A loop tyrosine, held between the antibody's heavy and light chains, is the most distinctive residue of this site on the single-stranded DNA-binding protein of Bacillus phage PZA. The binder is an Fv, numbered sequentially along each chain. All structures and outcomes here are computed, not measured.

Target: MENTNIVKATFDTETLEGQIKIFNAQTGGGQSFKNLPDGTIIEATAIAQYKQVSDTYGDAKEETVTTIFAADGSLYSAISKTVAEAASDLIDLVTRHKLETFKVKVVQGTSSKGNVFFSLQLSL

Starting design: VH: QVQLVQSGAEVKKPGASVKVSCKASGYTFTDTLINWMRQAPGQGLEWMGWIPPSLGPTTYADKFQGRVTFTLDTSISTAYMELSRLRSDDTAVYYCARSLVNTGLKALDYWGQGTLVTVSS VL: DVVMTQSPLSLPVTLGQPASISCRSSQSLVNFDDYNQLHWYLQKPGQSPQLLIYLASKRFSGVPDRFSGSGSGTDFTLKISRVEAEDVGVYYCMQSLQVPYTFGQGTKLEIK

Predicted complex (target, then binder):
Amino acid sequence: MENTNIVKATFDTETLEGQIKIFNAQTGGGQSFKNLPDGTIIEATAIAQYKQVSDTYGDAKEETVTTIFAADGSLYSAISKTVAEAASDLIDLVTRHKLETFKVKVVQGTSSKGNVFFSLQLSL
Amino acid sequence: QVQLVQSGAEVKKPGASVKVSCKASGYTFTDTLINWMRQAPGQGLEWMGWIPPSLGPTTYADKFQGRVTFTLDTSISTAYMELSRLRSDDTAVYYCARSLVNTGLKALDYWGQGTLVTVSS
Amino acid sequence: DVVMTQSPLSLPVTLGQPASISCRSSQSLVNFDDYNQLHWYLQKPGQSPQLLIYLASKRFSGVPDRFSGSGSGTDFTLKISRVEAEDVGVYYCMQSLQVPYTFGQGTKLEIK
Repeated sequence: MENTNIVKATFDTETLEGQIKIFNAQTGGGQSFKNLPDGTIIEATAIAQYKQVSDTYGDAKEETVTTIFAADGSLYSAISKTVAEAASDLIDLVTRHKLETFKVKVVQGTSSKGNVFFSLQLSL
Repeated sequence: QVQLVQSGAEVKKPGASVKVSCKASGYTFTDTLINWMRQAPGQGLEWMGWIPPSLGPTTYADKFQGRVTFTLDTSISTAYMELSRLRSDDTAVYYCARSLVNTGLKALDYWGQGTLVTVSS
Repeated sequence: DVVMTQSPLSLPVTLGQPASISCRSSQSLVNFDDYNQLHWYLQKPGQSPQLLIYLASKRFSGVPDRFSGSGSGTDFTLKISRVEAEDVGVYYCMQSLQVPYTFGQGTKLEIK
């Protein structure tokens, strides 16, 4: 089966290169954004969002995964809603301005209920 | 029912190559990765790598890079592992096992019966 | 590479008694989805390994409920509440968080 679960990406997902990028994200996993310090800068070449099931034998709940493809070949992933919303906006900006490389800043915050959350910003 | 059936035992001399087959049935072959493991006599399990269905890079564990090649024939739902320049310490049972694509879960859920490869002079 | 360390390596058990096997990883196995990429296998004598527990604590289809898994991060435990004769074999933990996938050394469970 093809990568029919792709939501959005900064690259053409119908090319062989694009399909390989999605496959690698889905199969190789990525480092978690949650382990990165606030303010960490990732030099990125791509961002993608795709749907994935975490437990295919159990409840089979589908999650939206956000993966940042770093210039050094590293992958960084999260299923957080706030990361997904920020990443969607970043994908639109990167795509509209045709950026081949860009800096993504990992931002940690505290919600009004005191919970730590993660988000992403473009860094210039 | 999911089944992986491997080719029979092999006896080889040092320096030769061996090609082990793994035929899958009972599921859609292209929904899975085929993983290869080996187990030397009396020893534990060692992961050798995987081969994805039609698209995606084959991955080899560094220890085997340059000596092992994985291939597929999707028309007969069969995976192959070829190990070259055999040494006596390559004597082991070789297993194929599947994991699913499009999931973060990479358990090896169904295994072949194993193929004993004996390398002796 | 992630090193997986099992304890004990040999586990003689009386039929009907509980058994416990420990697995420790050299780094956290928590994935970005908060699941631990840790799986347990049983290799019965003369057989290939079979999946028992996936994602640290979830029983695979057909596995008896006397098997349970627990743990998070770097420390994991497989428990058998009442050992039966068919439980004899070698138990392995495996991590699938990153390549290369790595196994523990194995724990040989025997009936004494």

At the start, that tyrosine, target Tyr57, meets heavy Leu100, Leu105 and Asp109 and light Tyr54 and Phe60. CDR-H1 and CDR-H2 cover target Phe23 on a helix, while CDR-L1 reaches across the target's strands. Each variant is made from and compared with the reference, the best design so far.

The first edit is light F32L in CDR-L1, where Phe32 rests against target Ser32, Val65, Ser77, Ala78 and Ile79. What F32L does to predicted binding is weaken it greatly. The variant has no reliable pose, so its contacts cannot be read. Leucine probably cannot replace the broad, flat ring across this patch, and Phe32 stays.

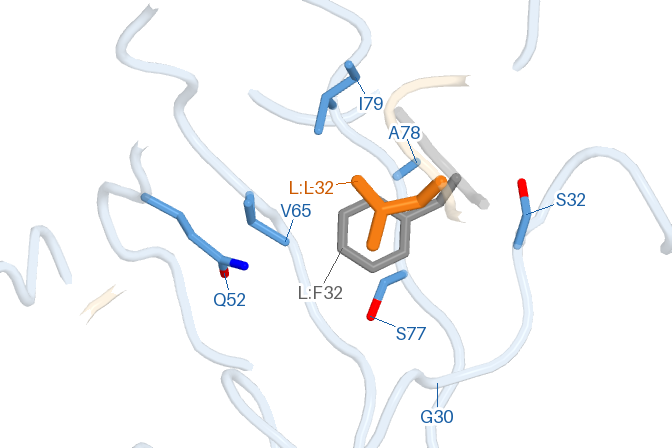
Light F32L, with the old side chain gray, the new one orange, and target residues including Ser32, Val65 and Ile79 blue. The close-ups each come from a single predicted structure, whose polar contacts are dashed; the text counts only contacts that most of the models share.

Light Y35K changes a CDR-L1 tyrosine that lies against target Ser54. As a result of Y35K, predicted affinity is gained, and this variant becomes the reference. Lys35 keeps the Ser54 contact and forms a salt bridge with target Glu63, the likely source of the gain. Light Asp33 moves its hydrogen bond from target Ser54 to Gln52 and now sits near Glu63, a repulsion the lysine may offset. Heavy Asn102 also gains a backbone hydrogen bond with target Val53.

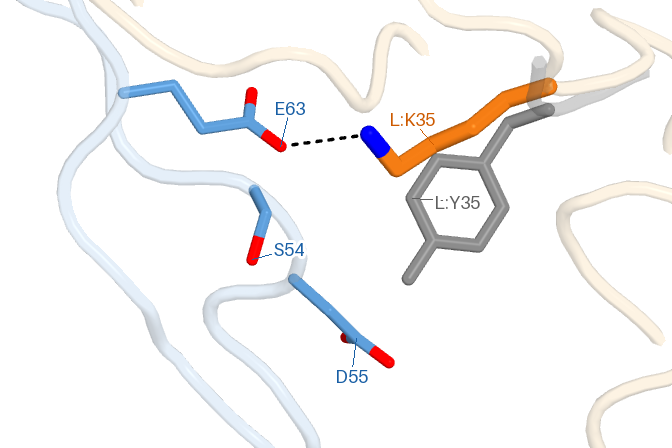
Light Y35K beside target Ser54, Asp55 and Glu63.

Heavy P52L, heavy L55F and light F32I come together. In the reference, CDR-H2 residues Pro52 and Leu55 touch target Phe23 and Met1 respectively, and light Phe32 covers its patch around target Val65. Bearing these substitutions, the binder is predicted to bind less strongly. Heavy Leu52 still meets Phe23, but heavy Phe55 finds no stable partner and light Ile32 misses target Ala78. Losing the light-chain ring may again matter, though the edits cannot be separated. None is kept.

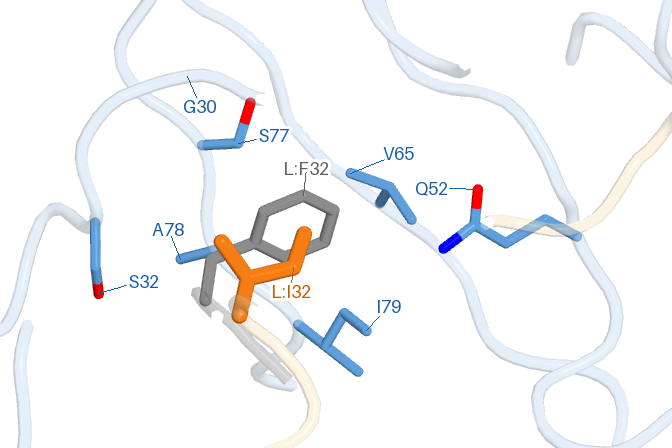
Light F32I among target Ser32, Val65, Ser77, Ala78 and Ile79.

Heavy T103F replaces a CDR-H3 threonine that hydrogen-bonds to the backbone of target Val53. Its effect on modelled binding is to weaken it, so the edit is dropped. Phe103 reaches target Gln26, Tyr50, Gln52 and Val65, but heavy Asn102 and Gly104 lose their backbone bonds to Val53. The ring seems to find room at the expense of the loop's pairing with the target strand.

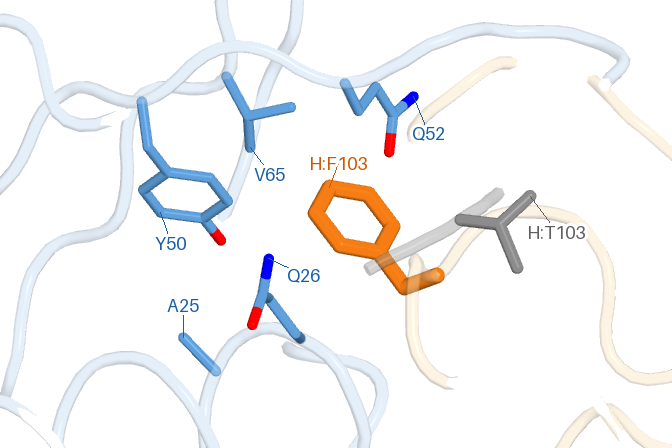
Heavy T103F near target Gln26, Tyr50, Gln52 and Val65, with the old binder laid onto the new pose.

Heavy K106N alters a CDR-H3 lysine that only grazes target Gln26. With K106N, computed affinity is lost, and the reference stands. Asn106 grazes the same residue, while heavy Asn102 loses its hydrogen bonds to target Gln26 and Val53. The direct contacts explain little; a long, positive side chain here may help position the loop.

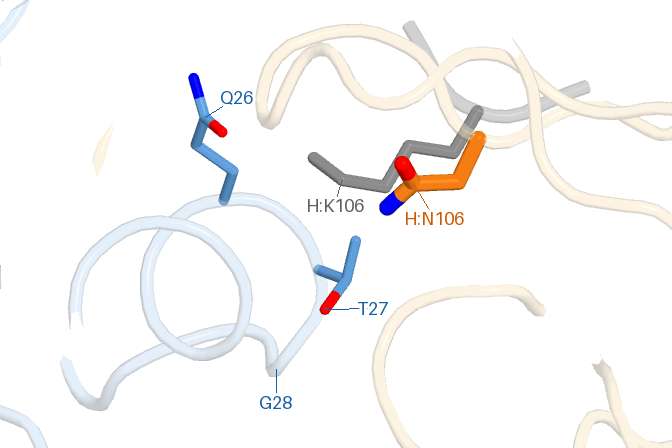
Heavy K106N beside target Gln26, Thr27 and Gly28.

Heavy L55M edits the CDR-H2 leucine that touches target Met1. Bearing L55M, the binder is expected to bind with about the same strength. Met55 settles against target Gln19, while heavy Thr30, Asp31 and Ser54 pick up Met1. This looks like an even trade between similar hydrophobic side chains, and leucine is retained.

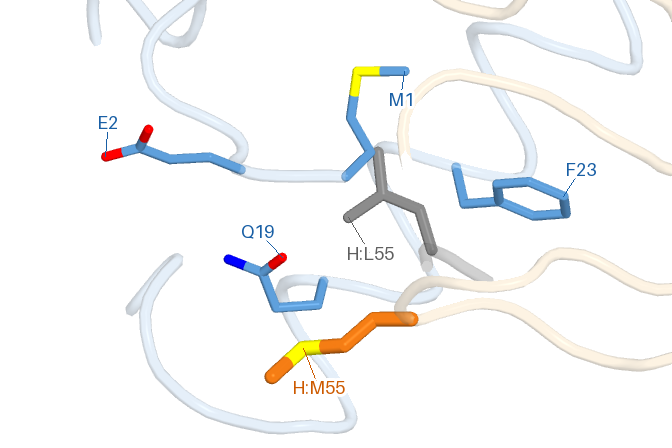
Heavy L55M with target Met1, Glu2, Gln19 and Phe23.

Light D33N neutralizes the CDR-L1 aspartate that hydrogen-bonds to target Gln52, touches Ile79 and lies near the like-charged Glu63. What D33N does to predicted binding is weaken it sharply. Asn33 keeps Ile79 and bonds to Glu63, but light Lys35 loses both its salt bridge and its contact with target Ser54. The aspartate, which stays, may hold that lysine in place, a role worth more than relief of the apparent repulsion.

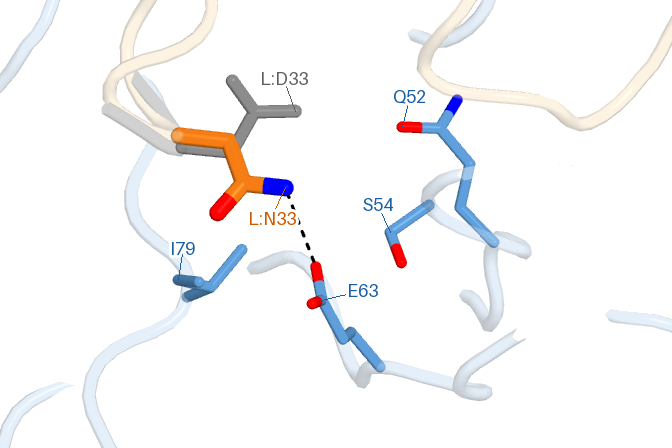
Light D33N among target Gln52, Ser54, Glu63 and Ile79.

The next variant combines heavy P52S, L100F and K106R. Pro52 touches target Phe23, Leu100 lies against target Thr56 and Tyr57, and Lys106 brushes target Gln26. As a result of these edits, a little predicted affinity is gained, and all three enter the reference. Ser52 keeps Phe23, Phe100 meets Tyr57, and Arg106 skims target Gln26, Thr27 and Gly28. Heavy Val101 gains Phe23, although heavy Asn102 and Thr103 lose hydrogen bonds to target Gln26 and Val53. Aromatic packing against Tyr57 is a plausible benefit, but no edit can be credited alone.

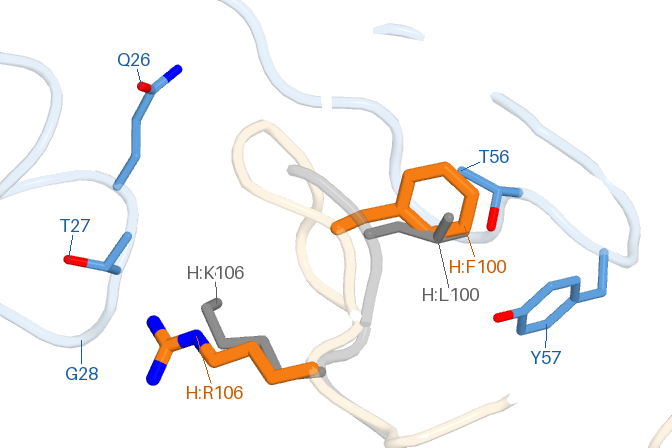
Heavy L100F and K106R with target Gln26, Thr27, Gly28, Thr56 and Tyr57.

Heavy P57V is joined by light F32T and L55Y. Heavy Pro57 touches target Phe23, light Phe32 covers its usual patch, and light Leu55 in CDR-L2 just reaches target Ser54. Carrying these substitutions, the binder is modelled as binding less strongly, and the set is discarded. Heavy Val57 adds target Ile20 and light Tyr55 bonds to the Ser54 backbone. However, light Thr32 gives up target Val65, Ala78 and Ile79, and light Lys58 loses its salt bridge to target Asp55. The uncovered hydrophobic patch is a likely cost, though it is not isolated here.

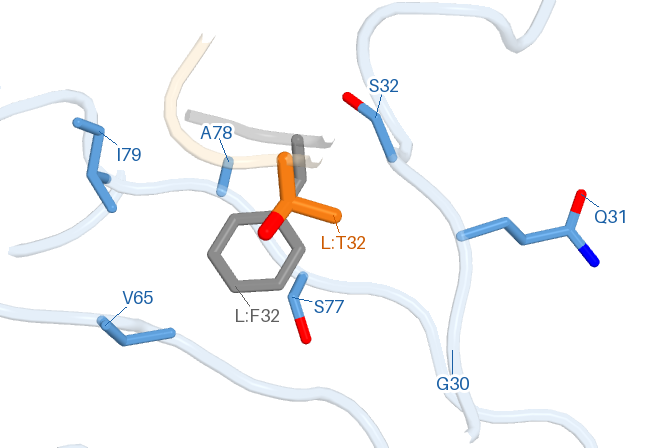
Light F32T with target Gln31, Ser32, Val65, Ser77 and Ile79.

Heavy D31Y replaces a CDR-H1 aspartate in faint contact with target Met1. What D31Y does to computed binding is leave it about as it is, so the reference holds. Tyr31 only brushes target Glu2, suggesting that the ring has little to pack against. New contacts elsewhere, including heavy Asn102 to Glu2, bring no net benefit.

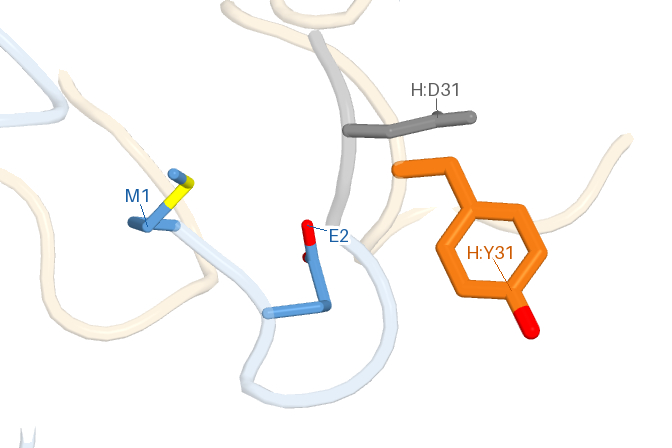
Heavy D31Y near target Met1 and Glu2.

Heavy D31N changes the same aspartate at the fringe of target Met1. As a result of D31N, predicted affinity rises slightly, and the edit joins the reference. Asn31 has no lasting target contact, but heavy Asn102 recovers its hydrogen bond to target Gln26. The benefit is probably indirect. Charge removal alone does not explain it, since tyrosine is also neutral.

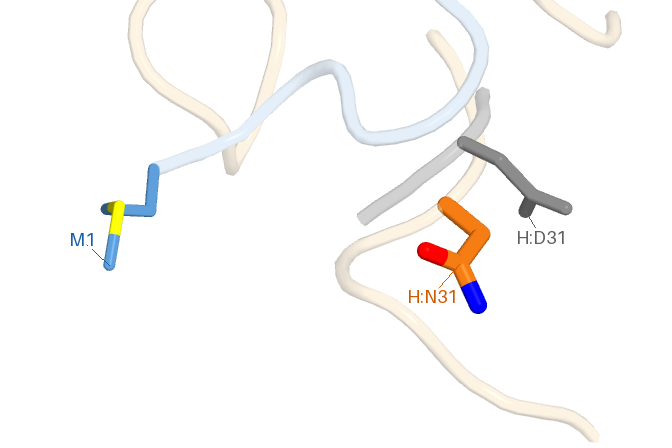
Heavy D31N near target Met1.

Heavy T103R puts a long, charged side chain where threonine now rests against target Thr56. Bearing T103R, the binder is predicted to bind far less strongly. Arg103 hydrogen-bonds to Thr56, but heavy Ser52, Phe100 and Asn102 lose their contacts with target Phe23, Tyr57 and Gln26 respectively. As with phenylalanine here, bulk appears to disturb the surrounding interface, and threonine stays.

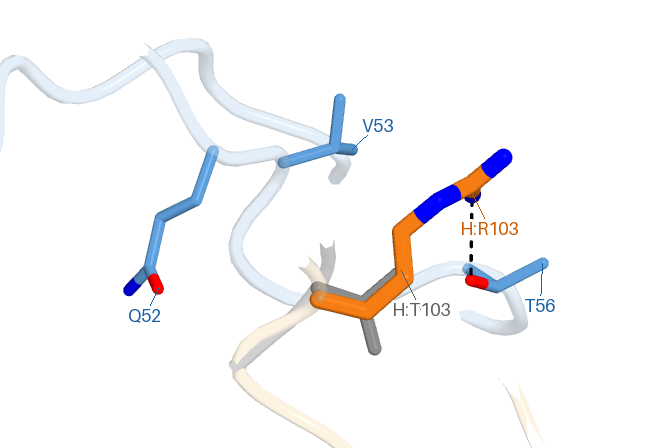
Heavy T103R beside target Gln52, Val53 and Thr56.

Heavy G56Y adds a ring to CDR-H2, where glycine scarcely reaches target Phe23. Its effect on modelled binding is to weaken it, and it is not kept. Tyr56 lies against target Glu2 and Phe23 and hydrogen-bonds to Asn3, but heavy Ser52 loses Phe23 and light Lys35 loses target Ser54. The ring may displace better contacts, or the loop may need glycine's backbone freedom.

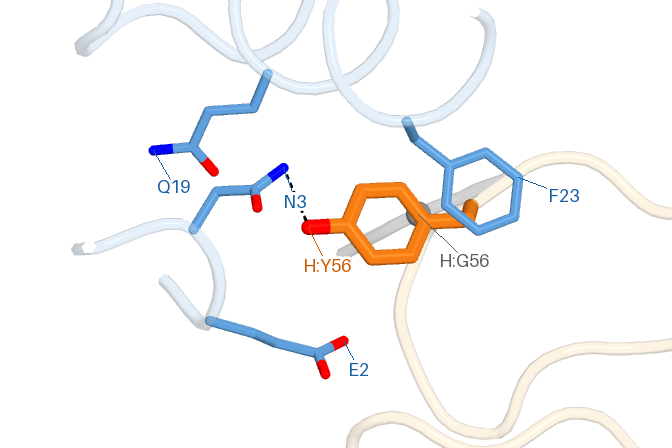
Heavy G56Y with target Glu2, Asn3, Gln19 and Phe23.

Heavy S54Y enlarges a CDR-H2 serine with no consistent target partner. As a result of S54Y, predicted affinity is neither clearly gained nor lost, and serine remains. Tyr54 touches target Met1 and heavy Ser52 bonds to target Glu2, while heavy Gly104 loses its backbone bond to target Val53. The changes may cancel, or the target's terminus may be too mobile to reward contact.

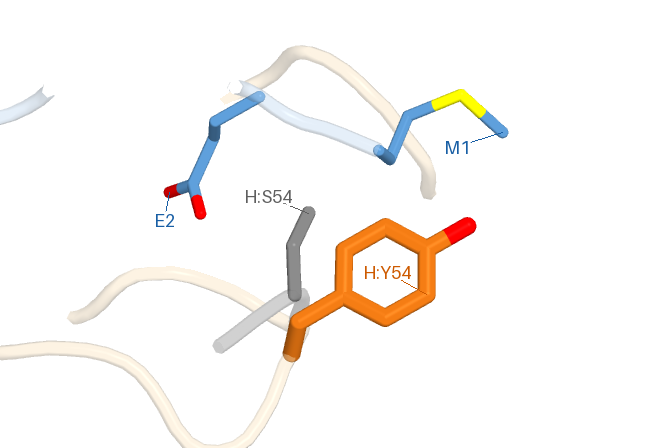
Heavy S54Y near target Met1 and Glu2.

Heavy V101M and G104T come with light K58R. Heavy Val101 touches target Phe23 and Gln26, heavy Gly104 pairs with the backbone of target Val53, and light Lys58 forms a salt bridge with target Asp55. With these substitutions, the binder is expected to bind less strongly, so none is carried forward. Arg58 preserves the bridge, but Met101 loses Gln26, and the Thr104 backbone bonds to target Gln52 instead of Val53. A branched residue in place of glycine may upset the strand pairing, though the other edits could contribute.

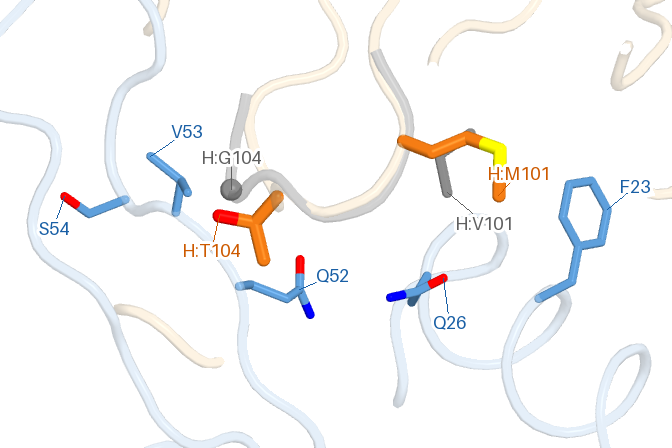
Heavy V101M and G104T with target Phe23, Gln26, Gln52, Val53 and Ser54.

The best design overall carries light Y35K and heavy D31N, P52S, L100F and K106R. It is predicted to bind far better than the start, with moderate confidence in the modelled interface.

Final design: VH: QVQLVQSGAEVKKPGASVKVSCKASGYTFTNTLINWMRQAPGQGLEWMGWISPSLGPTTYADKFQGRVTFTLDTSISTAYMELSRLRSDDTAVYYCARSFVNTGLRALDYWGQGTLVTVSS VL: DVVMTQSPLSLPVTLGQPASISCRSSQSLVNFDDKNQLHWYLQKPGQSPQLLIYLASKRFSGVPDRFSGSGSGTDFTLKISRVEAEDVGVYYCMQSLQVPYTFGQGTKLEIK

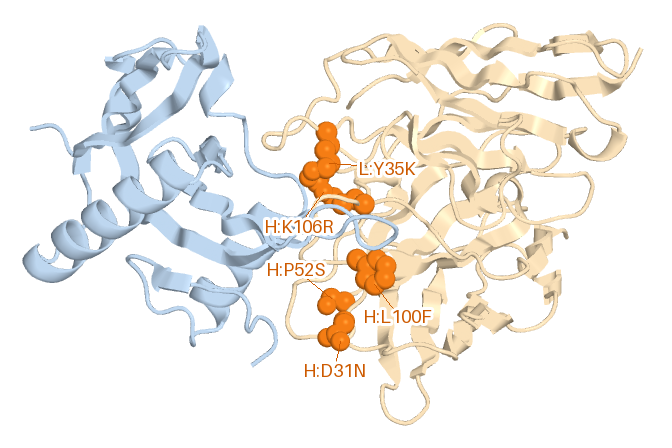
The whole final complex, with the target pale blue, the binder pale orange and side chains that differ from the start as orange spheres.

The predictions favor a binder with an aromatic ring at light 32, spanning target Val65, Ala78 and Ile79, and a lysine at light 35 paired with target Glu63, with light Asp33 kept alongside. In CDR-H3 they favor a compact Thr103, and probably Gly104, so that the backbone can pair with target Val53. The favored design surrounds target Tyr57 with hydrophobic and aromatic side chains plus a hydrogen bond from heavy Asp109, and covers target Phe23 with mostly nonpolar heavy-chain residues. It also matches target Lys34 and Asp55 with light Asp34 and Lys58. Heavy 106 appears to suit a long, positive side chain, and heavy 31 slightly prefers asparagine.

The edits to avoid are those that shrink light 32, neutralize light 33, or add bulk at heavy 103 or 56. Extra contacts with the target's N-terminus offer little predicted benefit, and new contacts seldom repay disruption of the strand pairing or the Glu63 salt bridge.